Design review: a 64-residue minibinder against NusB from Acinetobacter baylyi

The target is the transcription antitermination protein NusB from Acinetobacter baylyi, a small helical protein that helps RNA polymerase read through termination signals. The sequence used may be one domain of it. Every structure and outcome below was computed, and nobody has measured whether these designs bind, so each statement about binding is a prediction.

Target sequence: MSQTLQAAYAAKRKARRFAVQGIYEWQMSRNPVHEIEARTRVENAMHKVDLGYYHELLTQVVAQHETLDTLLVPVLDRELNALDGVELATLRLGAYELRDHLEIPYRVVLDEAIELAKHFGGADSHKYINGVLDRLASRLREAEKQQAN

Starting design: DDEEEDFEEEREKIRLMLKKLERAHRRNGGHLSRSDAPLFRKIRKILFADDEDDFLRRLRRLAR

Co-folded model of the target and the binder:
Amino acid sequence: MSQTLQAAYAAKRKARRFAVQGIYEWQMSRNPVHEIEARTRVENAMHKVDLGYYHELLTQVVAQHETLDTLLVPVLDRELNALDGVELATLRLGAYELRDHLEIPYRVVLDEAIELAKHFGGADSHKYINGVLDRLASRLREAEKQQAN
Amino acid sequence: DDEEEDFEEEREKIRLMLKKLERAHRRNGGHLSRSDAPLFRKIRKILFADDEDDFLRRLRRLAR
């Protein structure tokens, strides 16, 4: 993999890290997404962040959270409101990428969600998130998963 | 070794505080009280620290 491609992946990884924080904040507050984004850009060094992707993830996951939740519910083992807030935010982001970013291989979506869970979630959050998103990928990425095997 | 265990213990304390706020949020109809909202803002920033050094730095600010 070229260094330019690795830099692009790193910039998107940073975008995911800020997006999950913003989604979590939105879940817990009455603050509109545009205020969350504006404050985050002022308070953080974001020159190496893929800002377009950060903006897309934050705004689209929040705007479409109800439809993302309908995708998640059949593959969860518990109620949505029983999930830790970081787990819910991470699952919503992962579900969005699996559904709307077919150019991102499903294994990359899962690996990035696992990384978010390892950094910000509980001790076993990454195992739970991997299981849920793997089951969702069987529904949304069936052909891709069959070719990987 | 001992420092990694202390970091993980402090992270777990922060997560438990956030879980308490999440439960209060659900009980209060999806709202944080006037006292809980400022606490949430400070504590979530600690959870989302970039690394262990940044986490400890942010934790130190909360104690002031």

The site on NusB is mostly helical, with loop residues at its edges. Tyr24, Met28, Val20 and Phe120 offer nonpolar surface. Around them lie acidic residues (Glu25, Glu43, Asp84) and basic ones (Arg17, Arg30, Arg39). The starting binder met this surface with two helices and the loop between them. On helix 1, Arg11 and Arg15 hydrogen-bonded to target backbone near Gly121, Lys19 paired with Asp84, Glu22 hydrogen-bonded to Tyr24, and His25 and Arg26 reached the backbone of Gln27 and Asn81. In the loop, His31 met Arg30 and Leu32 sat against Met28. On helix 2, Phe40 and Phe48 covered Tyr24 and its neighbors, while Arg44 and Lys45 formed salt bridges with Glu25 and Glu43. This was the first current lead.

The first mutant combined Phe40 to Asp, Lys45 to Glu and Phe48 to Trp on helix 2. Phe40 had packed against the target's Tyr24, Glu25 and Met28, Lys45 had paired with Glu43, and Phe48 had covered Gln21, Tyr24 and Phe120. The mutant ranked far worse, and the lead stayed. The model settled on no reliable binding arrangement, so there were no new contacts to read. A likely factor is charge: two new acids faced a patch that already holds Glu25 and Glu43.

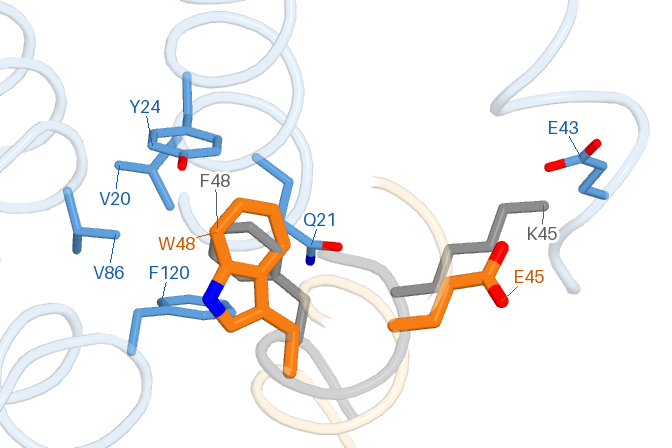
Phe48 to Trp and Lys45 to Glu beside target residues Val20, Gln21, Tyr24, Glu43, Val86 and Phe120, with old side chains gray, new ones orange and the target's residues blue. These views use one predicted model apiece and draw its polar contacts as dashes; the description keeps to bonds found in a majority of the models.

The next mutant carried Phe40 to Met, Arg44 to Tyr and Phe48 to Glu. Arg44 had packed on the target's Glu25 and formed a salt bridge with it, though it also sat near the like-charged Arg39. The two phenylalanines had the nonpolar contacts already described. Together the edits were predicted to be strongly deleterious, the pose was again unreliable, and none was kept. Glu48 probably hurt, since it put a charge where an aromatic ring had met Tyr24 and Phe120.

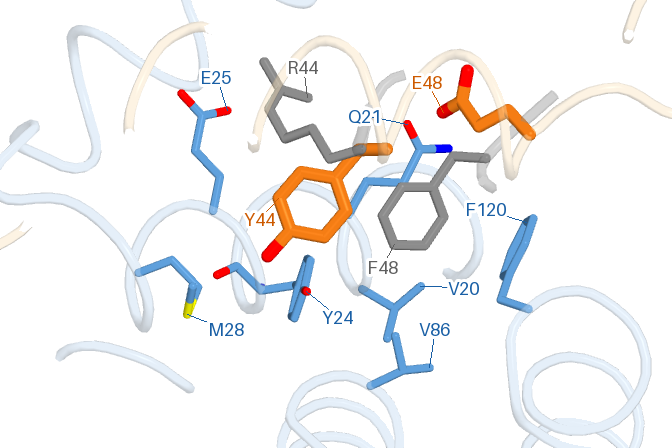
Phe48 to Glu and Arg44 to Tyr, laid onto the earlier design's pose, near target residues Val20, Gln21, Tyr24, Glu25, Met28, Val86 and Phe120.

Phe40 to Tyr and Lys45 to Tyr came next, at a position that had packed on Tyr24, Glu25 and Met28 and one that had paired with Glu43. This mutant ranked worse, though not drastically so, and the lead was unchanged. Tyr40 still packed on the target's Tyr24 and Met28 but no longer on Glu25, and Tyr45 held no lasting contact. Leu18, His25 and Phe48 each picked up a contact. The lost salt bridge with Glu43 may have outweighed them, as neutral tyrosine cannot replace lysine's charge.

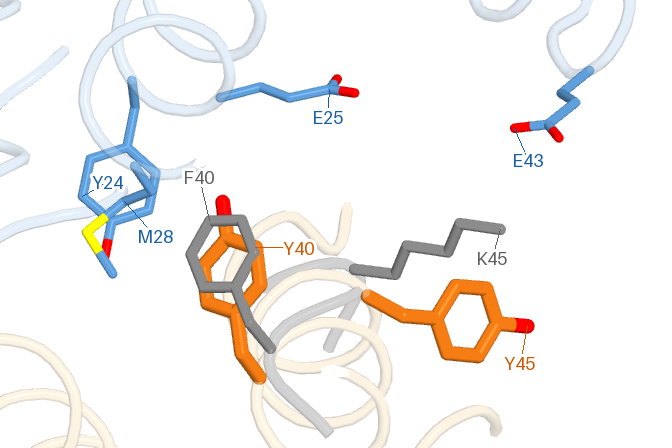
Phe40 to Tyr and Lys45 to Tyr near target residues Tyr24, Glu25, Met28 and Glu43.

The following mutant paired Lys19 to Arg on helix 1 with Lys45 to Asp on helix 2. Both lysines had formed salt bridges, Lys19 with the target's Asp84 and Lys45 with Glu43. The modelled interaction became much weaker, and neither edit was carried forward. Arg19 kept its salt bridge with Asp84, while Asp45 had no steady partner, even though Arg44 now packed on Tyr24. The charge reversal opposite Glu43 is the likelier culprit.

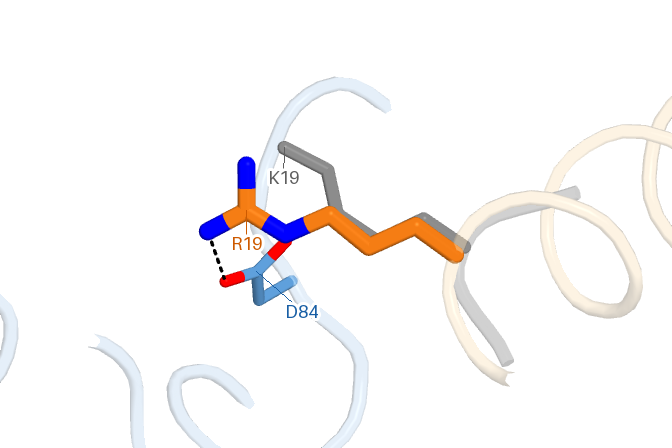
Lys19 to Arg beside target residue Asp84.

Leu21 to Val, Glu22 to Ser and Leu32 to Met were then combined. Leu21 had only grazed Met28. Glu22 had hydrogen-bonded to Tyr24 and to the backbone of Gly85 and packed on Tyr24 and Met28, despite lying near the like-charged Asp84. Leu32 had packed on Met28. The mutant ranked far worse, without a trustworthy pose, and the lead stood. Serine is shorter than glutamate and uncharged, so it may have been unable to reach the same partners.

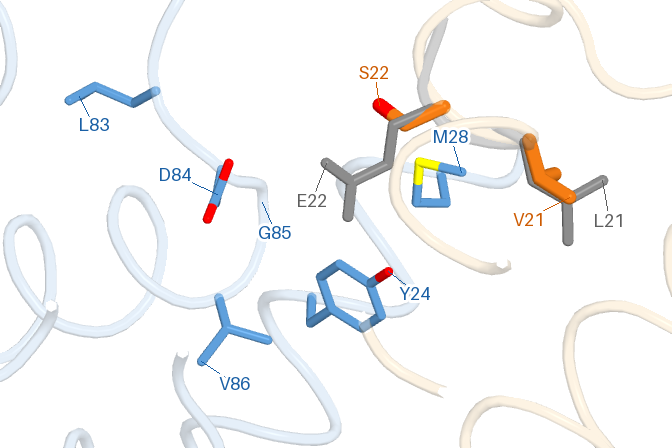
Glu22 to Ser and Leu21 to Val, laid onto the earlier design's pose, near target residues Tyr24, Met28, Leu83, Asp84, Gly85 and Val86.

Arg11 to His and Arg44 to Leu followed. Arg11 had hydrogen-bonded to the backbone of His119 and Gly121, and Arg44 had its salt bridge with Glu25. The pair was predicted to be neutral, so the current lead was kept. His11 retained only the His119 bond. Leu44 packed on the target's Gln21, Tyr24 and Glu25, while Phe48 gained Val20 and lost Tyr24. It seems that new nonpolar contact roughly offset the lost charge pairing.

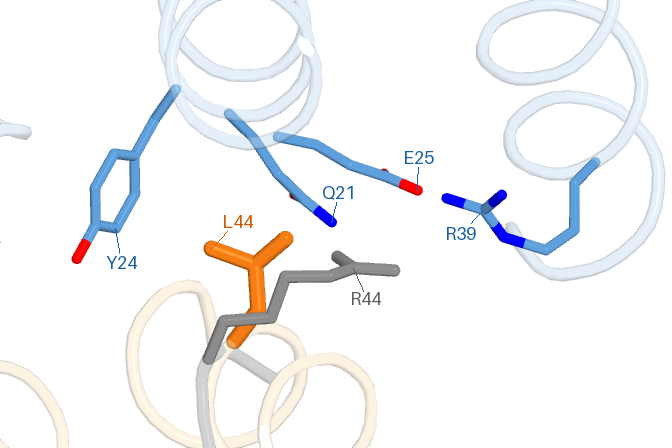
Arg44 to Leu near target residues Gln21, Tyr24, Glu25 and Arg39.

Another mutant joined Arg15 to Pro, Ala49 to Val and Asp50 to Glu. Arg15 had hydrogen-bonded to the backbone of Gly121 and packed on Gly121 and Gly122, whereas Ala49 and Asp50, in the loop after helix 2, had made only slight contact around Arg17. The set was predicted to be highly deleterious and was dropped, with no dependable pose. Proline disfavors the interior of a helix, so Pro15 may have disturbed helix 1 itself.

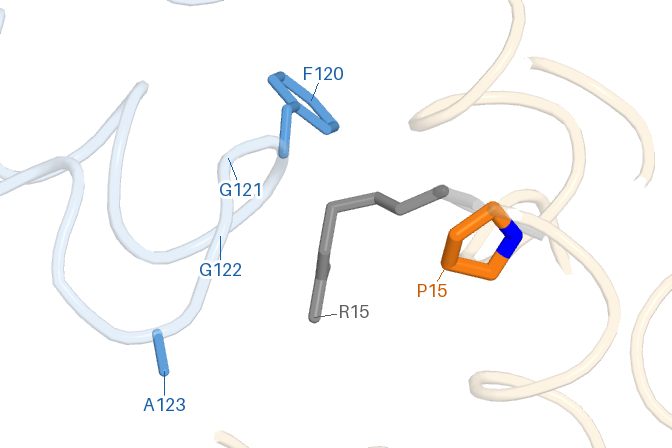
Arg15 to Pro, laid onto the earlier design's pose, near target residues Phe120, Gly121, Gly122 and Ala123.

Arg26 to Thr, Arg44 to Asp and Leu47 to Ile were tried together. Arg26 had packed on Asn81 and hydrogen-bonded to its backbone, Arg44 had paired with Glu25, and Leu47 had lightly touched Val86 and Phe120. The result ranked worse, and the lead remained. Thr26 made no lasting contact, Ile47 only brushed His119 and Phe120, and Asp44 packed on Tyr24 but lay close to Glu25. Repulsion between those two acids is a plausible cause.

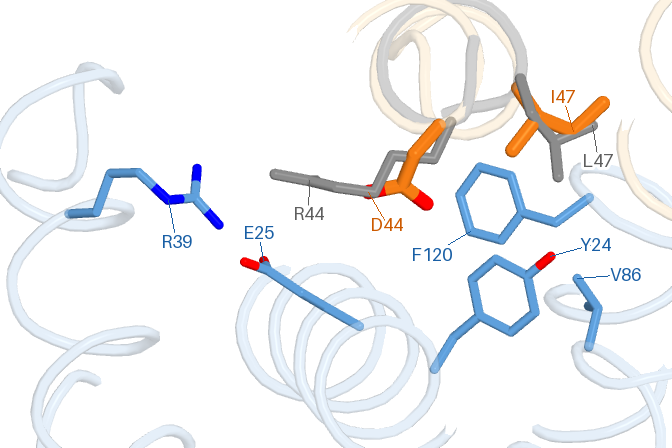
Arg44 to Asp and Leu47 to Ile near target residues Tyr24, Glu25, Arg39, Val86 and Phe120.

Lys19 to Val, Lys45 to Pro and Phe48 to Gln touched three positions already described: the partners of Asp84 and Glu43, and the ring over Gln21, Tyr24 and Phe120. In the model, the interaction weakened greatly and no clear pose emerged, so nothing was carried forward. Two positive charges facing target acids had gone, which probably contributed, though the edits cannot be separated.

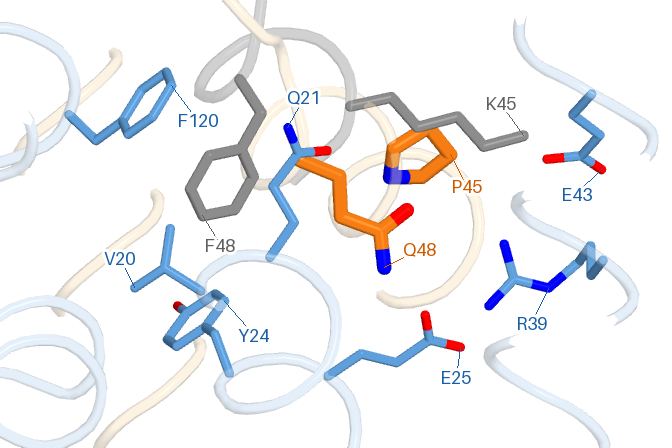
Phe48 to Gln and Lys45 to Pro, laid onto the earlier design's pose, near target residues Val20, Gln21, Tyr24, Glu25, Arg39, Glu43 and Phe120.

Phe7 to Tyr, Lys19 to Arg and Leu47 to Phe formed the next mutant. Phe7 had no steady target contact, Lys19 had paired with Asp84, and Leu47 had just touched Val86 and Phe120. This one ranked better and became the current lead, with all three edits carried forward. Tyr7 still had no lasting contact. Arg19 kept its salt bridge and also packed on Asp84, and Phe47 now packed on Phe120. The larger aromatic side chain may have helped by covering more of that nonpolar surface, but no edit was tested alone.

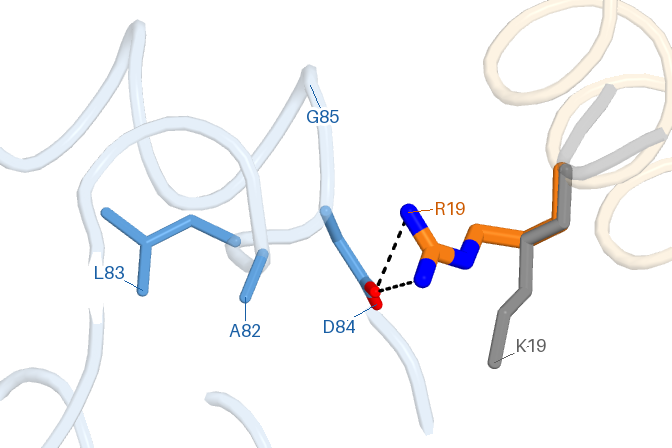
Lys19 to Arg near target residues Ala82, Leu83, Asp84 and Gly85.

On this new lead, Arg15 to His was combined with Glu22 to Ile. Arg15 now made a salt bridge with Asp84 and packed on Gly122, and Glu22 kept its hydrogen bonds to Tyr24 and the Gly85 backbone. The mutant was predicted to be severely deleterious, its pose was unreliable, and the lead held. Isoleucine cannot form the side-chain hydrogen bonds that glutamate had supplied, which may account for part of the drop.

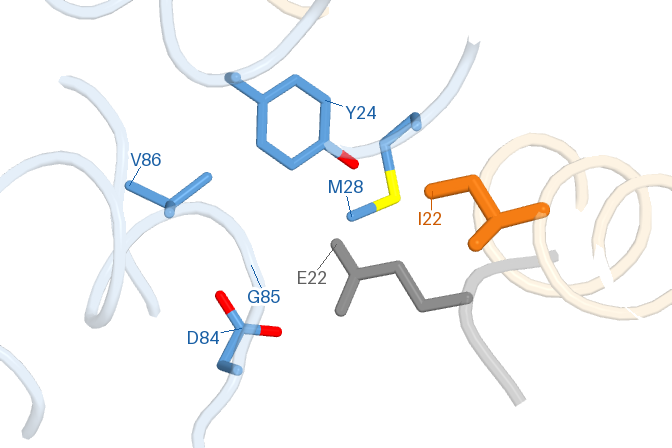
Glu22 to Ile near target residues Tyr24, Met28, Asp84, Gly85 and Val86.

Leu18 to Ala, Glu22 to Lys and Phe48 to Asn were introduced next. Leu18 had lightly touched Tyr24, Glu22 had its bonds to Tyr24 and Gly85, and Phe48 had packed on Gln21, Tyr24 and Phe120. This combination also ranked far worse, gave no usable pose and left the lead unchanged. Small, polar Asn48 was probably a poor substitute for a ring against nonpolar surface.

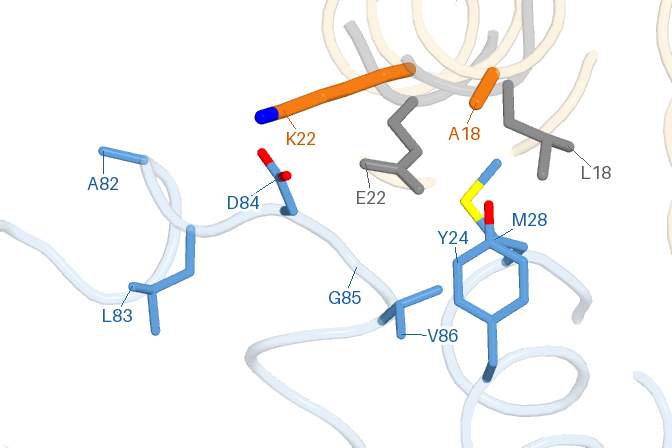
Glu22 to Lys and Leu18 to Ala, laid onto the earlier design's pose, near target residues Tyr24, Met28, Ala82, Leu83, Asp84, Gly85 and Val86.

Leu32 to Ala and Phe48 to Tyr were paired in another mutant, one replacing the loop residue on Met28 and the other the ring over Gln21, Tyr24 and Phe120. Predicted binding fell sharply, no confident arrangement appeared, and the lead stayed put. Alanine is smaller and would cover less of Met28, while Tyr48 adds a polar hydroxyl, and the data do not say which mattered more.

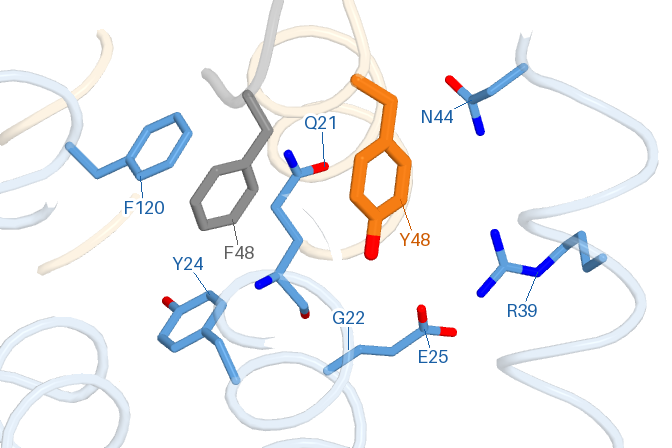
Phe48 to Tyr, laid onto the earlier design's pose, near target residues Gln21, Gly22, Tyr24, Glu25, Arg39, Asn44 and Phe120.

Glu22 to Asp and Leu32 to Tyr came together next, at the residue bonded to Tyr24 and Gly85 and the one resting on Met28. The mutant ranked worse, and neither edit was kept. Asp22 preserved both hydrogen bonds but now lay against like-charged Asp84. Tyr32 packed on Met28 and Ser29 and shared a backbone hydrogen bond with Met28. The binder also shifted: Arg15 exchanged its salt bridge with Asp84 for contacts at Gly121 and Ala123, and Arg11 lost its bond to His119. Weaker charge pairing around Asp84 may explain the decline.

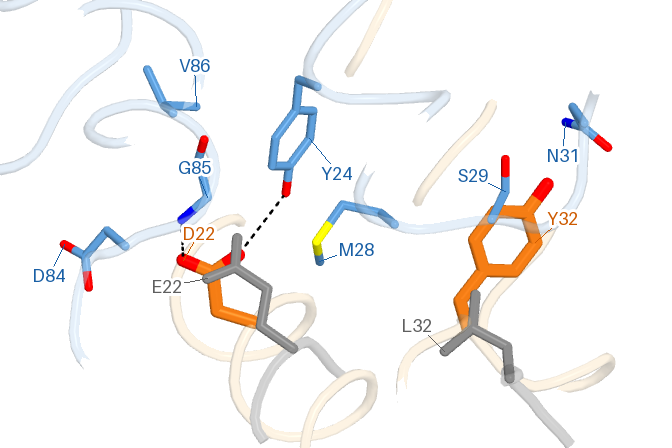
Glu22 to Asp and Leu32 to Tyr near target residues Tyr24, Met28, Ser29, Asn31, Asp84, Gly85 and Val86.

The next set was His25 to Trp, Arg26 to Gln and Phe40 to Ile. His25 had packed on Met28 and hydrogen-bonded to the backbone of Gln27 and Met28, Arg26 had held Asn81, and Phe40 had packed on Tyr24 and Met28. The modelled interaction was far weaker, without a believable pose, and the lead was retained. Ile40 lacks an aromatic ring, a possible loss beside Tyr24, but the three effects cannot be untangled.

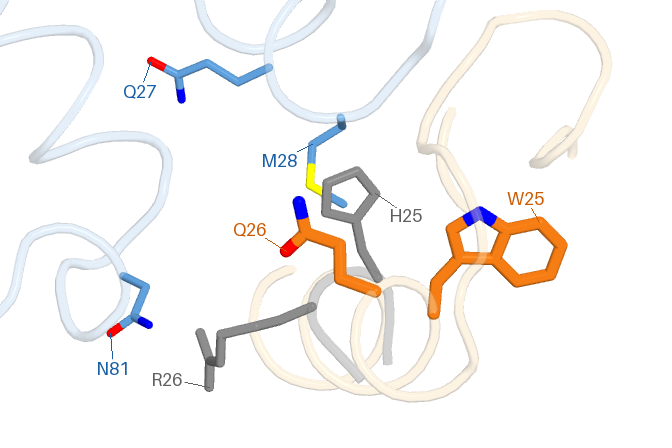
His25 to Trp and Arg26 to Gln, laid onto the earlier design's pose, near target residues Gln27, Met28 and Asn81.

Arg44 to Leu returned, this time with Phe47 to Trp. Arg44 had its salt bridge with Glu25 and lay near Arg39, and Phe47 had packed on Phe120. The mutant ranked far better and became the current lead, carrying both edits forward. Leu44 packed on Gln21, Tyr24 and Glu25. Trp47 packed on Phe120 and hydrogen-bonded to its backbone. Nearby, Arg41 packed on Arg39, the backbone of Phe48 bonded to Arg17, and Asp50 formed a salt bridge with Arg17. Arg15 lost its contacts with Asp84 and Gly122. More nonpolar contact on helix 2 likely contributed, though the two edits were not separated here.

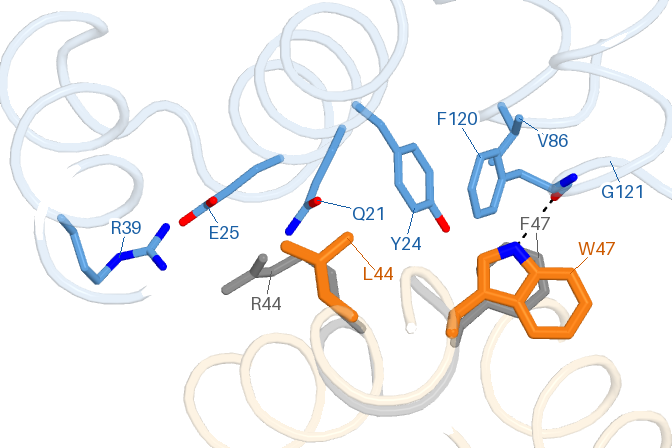
Arg44 to Leu and Phe47 to Trp near target residues Gln21, Tyr24, Glu25, Arg39, Val86, Phe120 and Gly121.

Glu22 to Leu and Leu32 to Thr were then made on that lead. Glu22 still bonded to Tyr24 and the Gly85 backbone, and Leu32 still packed on Met28. The pair was predicted to be strongly deleterious, left no reliable pose, and was not kept. Polarity was changed in both places: leucine cannot make glutamate's hydrogen bonds, and threonine is a more polar partner for Met28.

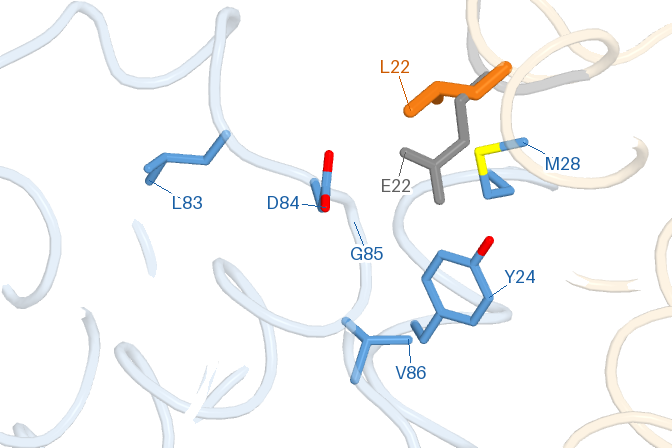
Glu22 to Leu, laid onto the earlier design's pose, near target residues Tyr24, Met28, Leu83, Asp84, Gly85 and Val86.

The best design overall was therefore the mutant that added Leu44 and Trp47 to the earlier Tyr7 and Arg19. It ranked far better than the starting design, with a confident predicted interface.

Final design: DDEEEDYEEEREKIRLMLRKLERAHRRNGGHLSRSDAPLFRKILKIWFADDEDDFLRRLRRLAR

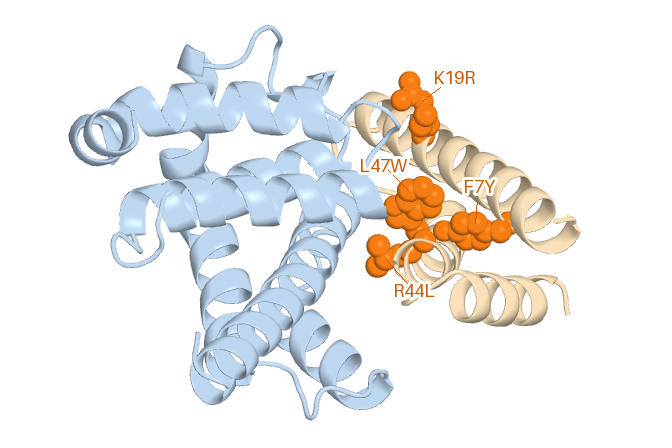
The whole final complex, with the target pale blue, the binder pale orange and the side chains that differ from the start shown as orange spheres.

For this target, the predictions favor a nonpolar, largely aromatic face on helix 2. Phe48 is the firmest choice: Trp, Tyr, Glu, Gln and Asn there all appeared in mutants that ranked far worse, though always beside other edits. Phe40 looks similar, with Tyr appearing in a milder loss than Asp, Met or Ile. Position 47 seems to want a large aromatic side chain against Phe120, since Phe and then Trp came with gains, while Ile came with a loss. Leu44 suits the surface around Gln21 and Tyr24, but it was neutral in one pairing and part of a large gain in another, so its own share is unknown.

On helix 1, the predictions favor Glu22, which bonds to Tyr24 and Gly85 even with Asp84 nearby. None of its five replacements came with a gain, including the closely related Asp. Position 19 should stay positive to pair with Asp84, and Arg served in the final design. Leu32 is the best-supported choice against Met28, and His25 and Arg26 are worth keeping, with less evidence. Lys45 is also safest left alone, although Arg41 makes the salt bridge with Glu43 in the final model.

What to avoid, on these predictions, is added acid near Glu25 and Glu43, polar or charged replacements for Phe48, and proline within either helix. Most edits were tested in groups, so these are preferences to check one at a time.